Student: The target is a bacterial cyclophilin-like domain-containing protein. Its site spreads across strands, loops and helices, mixing charged side chains with aromatic and proline surfaces. The binder is an antibody Fv, numbered sequentially along each chain.

Target: MDIRVTLDGRAVEADVNDSPAARDLATLLPLTLELRDFDGTERIGYPPRELTTEGAPAPVAARVGDIAYYVPWGNLALFHRDGPSASADLLVLGHIDAAPDRLAGAGRITIEAAS

Starting antibody: VH: EVQLVQSGAEVKKPGASVKVSCKASGYTFTYFFMYWVRQAPGQGLEWIGEIMPVNGVTNFNEKFKSRATLTVDTSTSTAYLELSSLRSEDTAVYYCARSDDDGYWGQGTLVTVSS VL: DIQMTQSPSSLSASVGDRVTITCKASQNVYSLLAWFQQKPGKAPKGLIRSATELLSGVPSRFSGSGSGTDFTLTISSLQPEDFATYYCQQNYSPPLTFGQGTKVEIK

Tutor: Every structure and binding change here is computed from a model of the interface, not measured. Each mutant is compared with the parent, the best design so far.

Student: Heavy Phe32 grazes target Glu34, heavy Val54 rests on target Pro48, and light Tyr30 covers target Ala104 and Gly105. What do heavy Phe32Tyr, heavy Val54Asn and light Tyr30Pro do to binding?

Tutor: They greatly impair predicted binding, leaving no reliable pose. Proline may remove useful aromatic cover and distort the loop, though the substitutions cannot be judged separately.

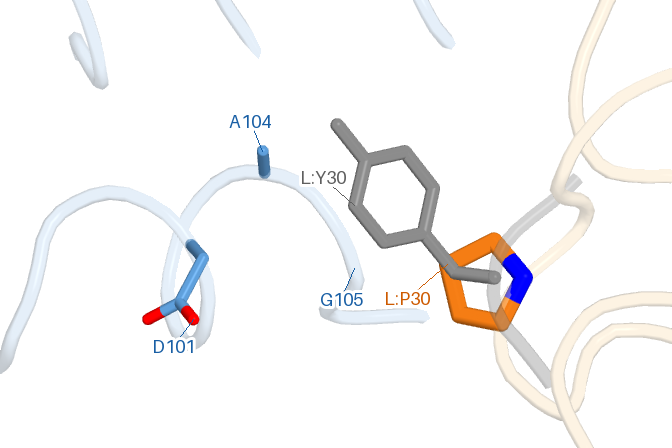
Light Tyr30Pro near target Ala104 and Gly105, with old side chains gray, new ones orange and target residues blue. Only one of the repeated predictions is pictured each time, with dashes for its possible hydrogen bonds; the text goes by what most predictions agree on, which may be fewer bonds.

Student: Heavy Ser99 hydrogen-bonds to target Arg36, and light Ser93 to target Asp37. Does a mutant with heavy Ser99His, heavy Val54Lys and light Ser93Arg bind more tightly?

Tutor: No, less tightly, the model predicts. His99 bonds to target Glu34 and Arg36, and Arg93 forms a salt bridge with Asp37. But Lys54 only skims the surface, light Tyr92 loses a hydrogen bond to Asp37, and light Leu96 leaves Arg36. Those losses may outweigh the new polar contacts.

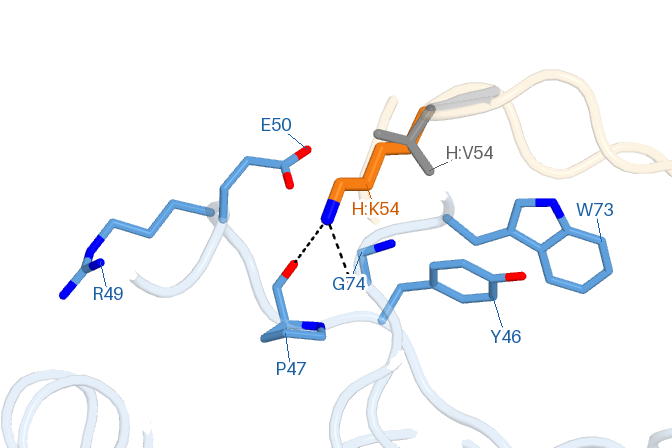
Heavy Val54Lys near target Tyr46, Pro47, Arg49 and Trp73.

Student: Heavy Asp100 bonds through its backbone to target Glu34, while light Tyr92 packs and bonds against target Asp37 and Arg43. Does binding survive heavy Ser99Val, heavy Asp100His and light Tyr92Ser?

Tutor: No, it is predicted to weaken sharply, with no dependable pose. Valine's side chain cannot hydrogen-bond, and serine may be too short to replace tyrosine's contacts.

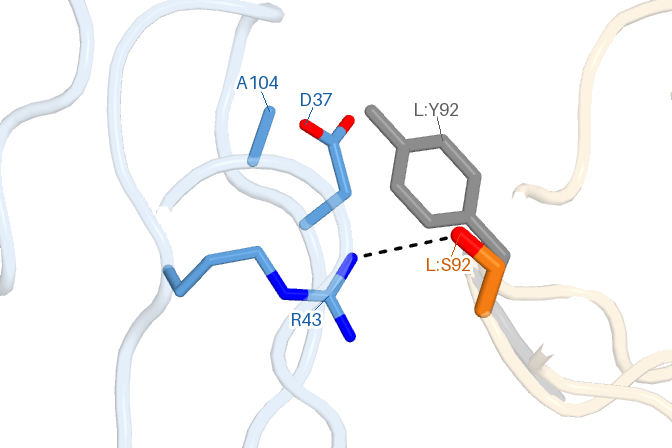
Light Tyr92Ser beside target Asp37 and Arg43.

Student: Light Leu32 lies against target Gly107. Are light Leu32Thr, light Tyr30Trp and heavy Val54Leu expected to increase affinity?

Tutor: No, a large decrease is expected, and placement becomes uncertain. Larger side chains may crowd target Pro48 and Ala104, while threonine offers Gly107 less nonpolar surface.

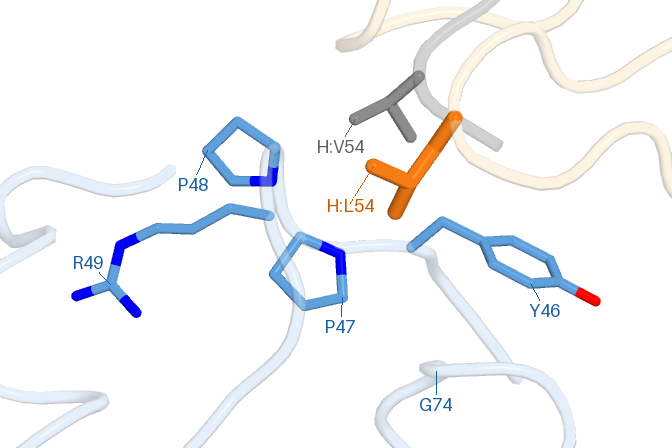
Heavy Val54Leu beside target Tyr46, Pro48 and Arg49.

Student: Heavy Phe33 packs against target Arg36 and Tyr46, with a backbone bond to Glu34. Heavy Val57 touches target Tyr46 and Trp73, and light Leu96 touches Arg36. Do heavy Phe33Thr, heavy Val57Pro and light Leu96His gain or lose affinity?

Tutor: They lose much predicted affinity and give no trustworthy pose. Stripping nonpolar support from around target Arg36 and Tyr46 is a plausible cause.

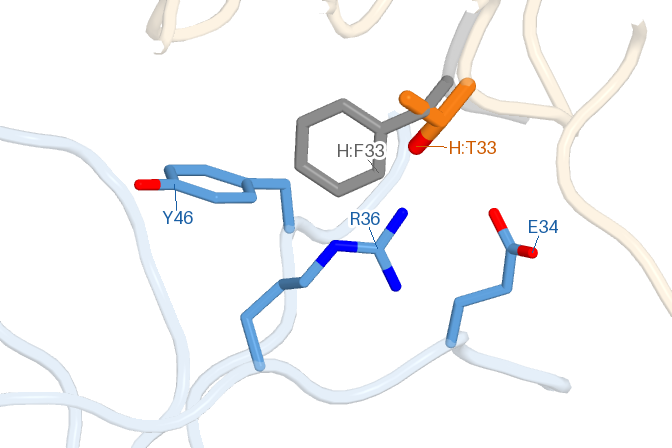
Heavy Phe33Thr near target Glu34, Arg36 and Tyr46.

Student: Heavy Asn55 hydrogen-bonds to the backbone of target Trp73. Explain what heavy Asn55Tyr, heavy Phe33His and light Tyr92Asn do.

Tutor: They enhance predicted binding, and this mutant becomes the parent. Tyr55 bonds to target Glu50 and packs against Trp73 and Gly74. His33 keeps the Tyr46 packing. Asn92 retains the backbone bond to target Asp37 and hydrogen-bonds to Arg43, which suits an amide. Heavy Thr30 also reaches target Pro48's backbone. These gains apparently outweigh lost contacts, including light Ser93's with Asp37.

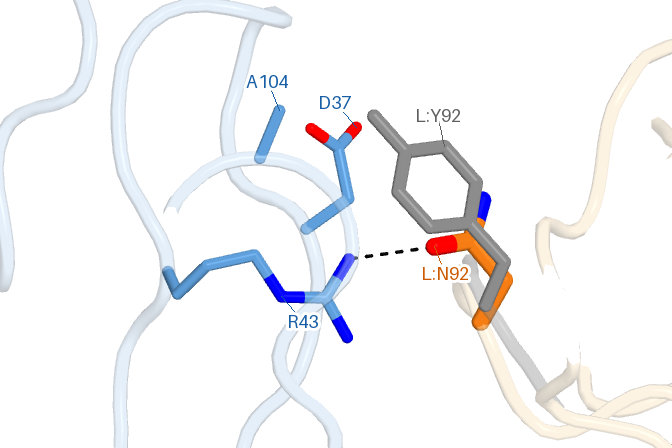
Light Tyr92Asn beside target Asp37 and Arg43.

Student: Heavy Met52 packs against target Tyr46, and light Arg49, in the framework, sits near the like-charged target Arg108. Do heavy Met52Val, light Arg49Thr and light Leu32Tyr bind more tightly than the new parent?

Tutor: No, far less tightly in the prediction. The pose shifts: Val52 meets target Ala99, Tyr32 reaches target Asp8 and Arg10, and Thr49 has no stable contact. Heavy Thr30 and Tyr55 lose their hydrogen bonds. Any relief of charge repulsion seems too small to compensate.

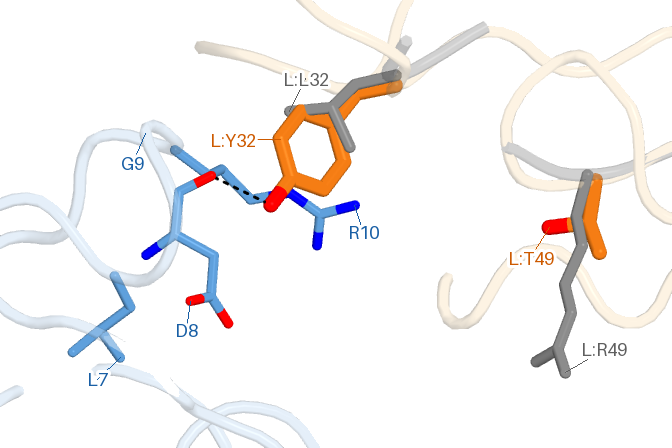
Light Leu32Tyr and Arg49Thr near target Asp8 and Arg10.

Student: Heavy Val54 now touches target Pro48 and Arg49, heavy Tyr55 holds target Glu50, Trp73 and Gly74, and light Leu96 still meets target Arg36. Does binding survive heavy Val54Gly, heavy Tyr55Asn and light Leu96Trp?

Tutor: Yes, and the model says it improves, so all three carry forward. Gly54 hardly touches Pro48, but Asn55 bonds to target Pro47's backbone, and heavy Tyr31 gains a bond to target Leu28's backbone and packing against Leu31. Heavy Thr30 and His33 lose contacts. Glycine may let the loop settle differently, while tryptophan offers Arg36 a broad aromatic face.

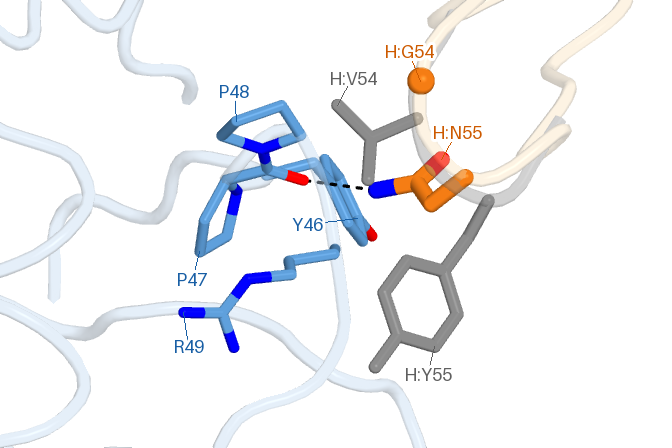
Heavy Tyr55Asn and Val54Gly beside target Pro47 and Pro48.

Student: In this parent, heavy His33 only brushes the target, heavy Ser99 bonds to target Glu34, heavy Asp100 has no stable contact, and light Tyr30 still covers target Ala104 and Gly105. Should heavy His33Phe, Ser99Lys and Asp100Val with light Tyr30Phe increase affinity?

Tutor: Yes, an increase is expected, making this the parent. Phe33 packs against target Arg36 and Tyr46, Lys99 forms a salt bridge with Glu34, and Val100 grazes it. Phe30 keeps tyrosine's packing, and light Glu53 now pairs with target Arg108. Adding positive charge and removing negative charge near Glu34 probably helps, though no substitution is isolated.

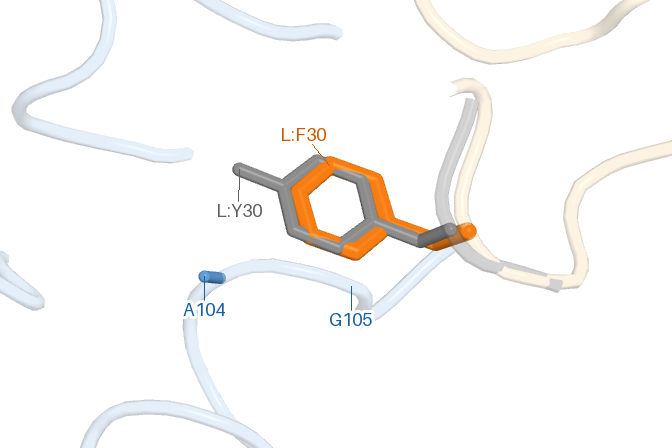
Light Tyr30Phe beside target Ala104 and Gly105.

Student: Heavy Thr30, Val100 and Asp101 lightly touch target Pro48, Glu34 and Arg108, respectively. Tell me whether heavy Thr30Phe, Val100Arg and Asp101Gln gain or lose affinity.

Tutor: Predicted affinity falls steeply, with no credible pose. Such faint contacts don't explain why, though all three replacements are bulkier.

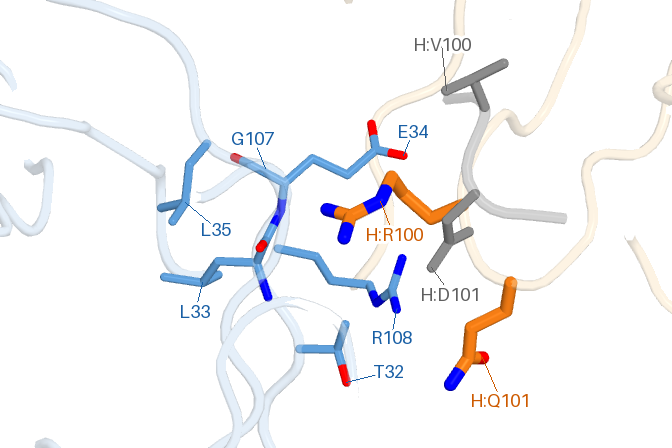
Heavy Val100Arg and Asp101Gln near target Glu34 and Arg108.

Student: Heavy Met52 rests on target Tyr46, heavy Lys99 and light Glu53 hold their salt bridges, and light Asn92 bonds to target Asp37 and Arg43. What do heavy Met52Tyr and Lys99Tyr with light Glu53Arg and Asn92Lys do?

Tutor: They severely impair modelled binding, and no clear pose emerges. Both salt bridges lose their antibody partners, and the new positive charges would face target Arg108 and Arg43, probably repelling them.

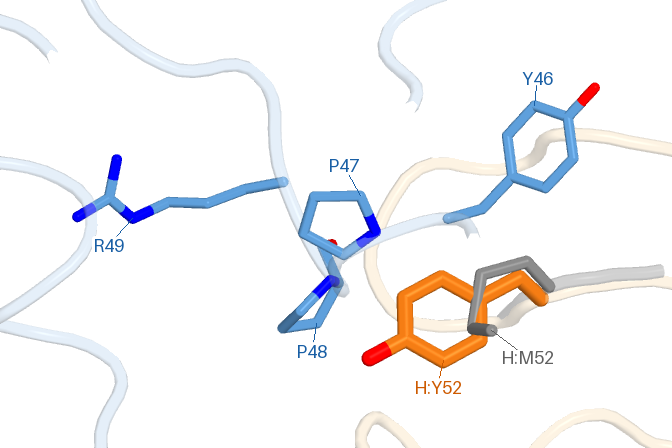
Heavy Met52Tyr beside target Tyr46 and Pro48.

Student: Heavy Tyr31 bonds to target Leu28 and packs against Leu31 and Pro48, which heavy Gly54 skims. Do heavy Tyr31Ile, heavy Gly54Ser and light Asn92Ile bind more tightly?

Tutor: No, much less tightly by prediction, with no settled pose. Isoleucine has neither tyrosine's hydroxyl nor asparagine's amide, so hydrogen bonds on both chains are probably lost.

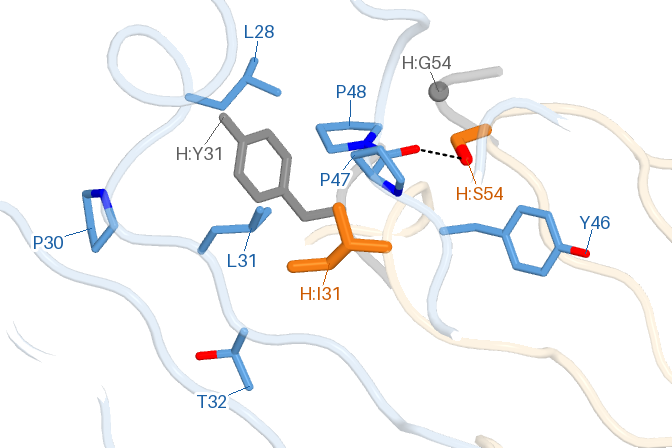
Heavy Tyr31Ile and Gly54Ser near target Leu28, Leu31 and Pro48.

Student: Heavy Phe33 sits against target Arg36 and Tyr46, light Arg49 remains near target Arg108, and light Ser93 brushes target Arg36 and Asp37. Does binding survive heavy Phe33Trp with light Arg49Ser and Ser93Asn?

Tutor: No, computed binding weakens greatly. Trp33 keeps the same partners, Asn93 packs against Asp37, and Ser49 makes no lasting contact. However, light Glu53 loses its salt bridge and heavy Asn55 its backbone bond to target Pro48. The larger ring may displace the antibody, or light Arg49 may help position Glu53.

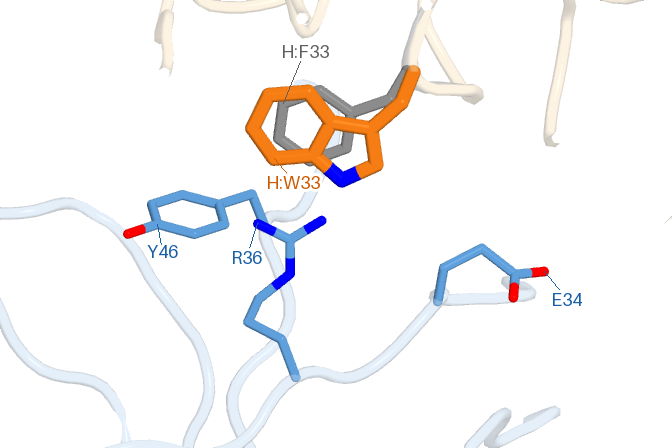
Heavy Phe33Trp beside target Arg36 and Tyr46.

Student: With those same parental contacts at heavy 31, heavy 54 and light 92, are heavy Tyr31Asp, heavy Gly54Ser and light Asn92Lys expected to raise affinity?

Tutor: No, a large drop is expected, without a convincing pose. Aspartate likely suits the nonpolar target Leu31 and Pro48 poorly, and lysine again approaches target Arg43.

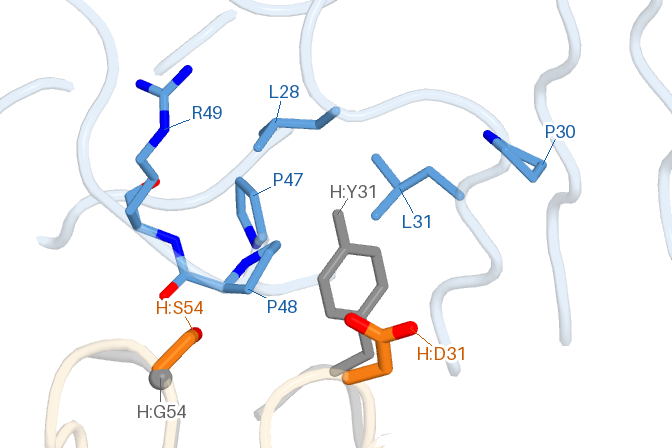
Heavy Tyr31Asp and Gly54Ser near target Leu31 and Pro48.

Student: Light Leu32 now skims target Arg43 and Gly105 through Gly107, and light Ser50 skims target Asp8 and Arg108. Do light Leu32Asp and Ser50Tyr with heavy Tyr31Val and Met52Ser gain or lose affinity?

Tutor: They lose heavily in the model, which cannot place the antibody reliably. Shortening both heavy-chain residues probably removes packing against target Leu31, Tyr46 and Pro48; the light-chain substitutions may contribute.

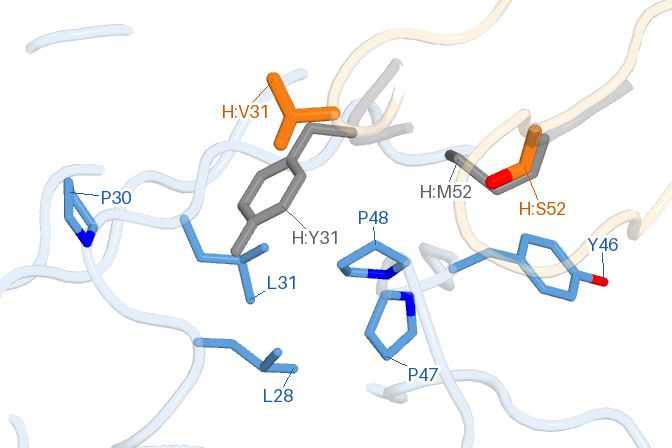
Heavy Tyr31Val and Met52Ser near target Leu31, Tyr46 and Pro48.

Student: Heavy Phe32 grazes target Thr32, heavy Val57 meets target Tyr46, light Phe30 covers target Ala104 and Gly105, and light Pro94 touches target Arg36. Explain the effect of heavy Phe32Tyr and Val57Leu with light Phe30Leu and Pro94Met.

Tutor: Predicted binding is badly impaired, and the pose is unresolved. Leucine may cover the Ala104 patch less well than a flat ring, and losing proline may loosen the loop beside Arg36.

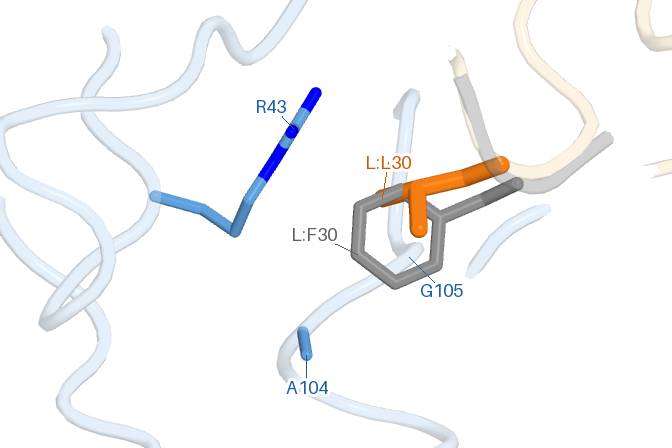
Light Phe30Leu near target Ala104 and Gly105.

Student: Heavy Lys99 pairs with target Glu34, and light Trp96 packs against target Arg36. Do heavy Lys99Ser, light Trp96Tyr and light Phe30Tyr bind more tightly?

Tutor: No, the prediction is far weaker binding. Ser99 makes a hydrogen bond in place of the salt bridge, Tyr96 packs and bonds to Arg36, and Tyr30 keeps its packing. Heavy Tyr31 loses target Leu28 and Leu31, and heavy Asn55 loses its bond to Pro47. Those losses and the missing charge pair probably outweigh the added bond.

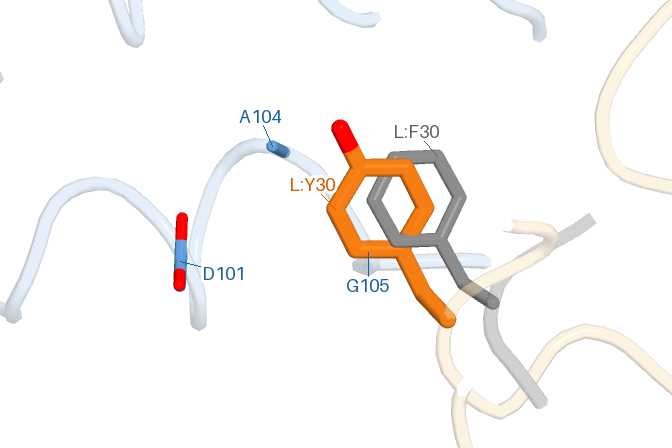
Light Phe30Tyr beside target Ala104 and Gly105.

Student: Which design is best overall?

Tutor: The parent carrying heavy Val54Gly, Ser99Lys and Asp100Val with light Tyr30Phe, Tyr92Asn and Leu96Trp. Its predicted binding is far better than the starting antibody's, and its modelled interface is confident.

Final antibody: VH: EVQLVQSGAEVKKPGASVKVSCKASGYTFTYFFMYWVRQAPGQGLEWIGEIMPGNGVTNFNEKFKSRATLTVDTSTSTAYLELSSLRSEDTAVYYCARKVDDGYWGQGTLVTVSS VL: DIQMTQSPSSLSASVGDRVTITCKASQNVFSLLAWFQQKPGKAPKGLIRSATELLSGVPSRFSGSGSGTDFTLTISSLQPEDFATYYCQQNNSPPWTFGQGTKVEIK

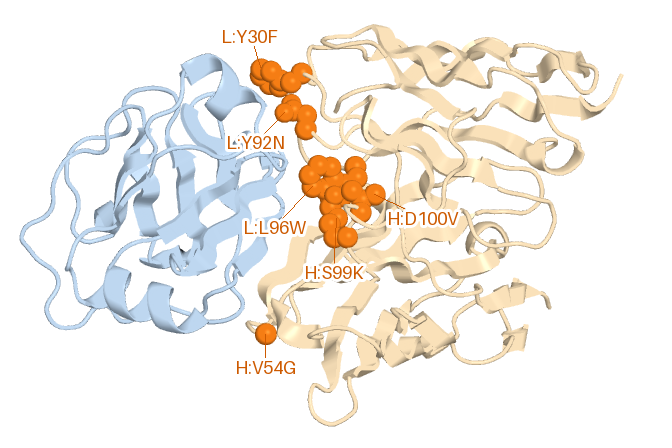
The final complex, with the target pale blue, the antibody pale orange and side chains differing from the start as orange spheres.

Student: So what does this target want from a binder?

Tutor: The predictions favor surrounding target Arg36 with heavy Phe33, light Pro94 and light Trp96, and pairing it with heavy Glu50. They favor opposite charges at two more spots: heavy Lys99 for target Glu34, and light Glu53 for target Arg108.

Around target Leu31 and Tyr46 through Pro48, they favor heavy Tyr31's ring and hydroxyl, nonpolar heavy Met52 and Val57, and glycine at heavy 54 beside a backbone-bonding Asn55. Light 92 suits an amide near target Asp37 and Arg43, and light 30 a phenyl ring over Ala104 and Gly105.

They disfavor new positive charges facing the target's arginines, shrinking heavy 31 or 52, and tryptophan at heavy 33 or light 30. Because substitutions always came in groups, each single preference remains an inference.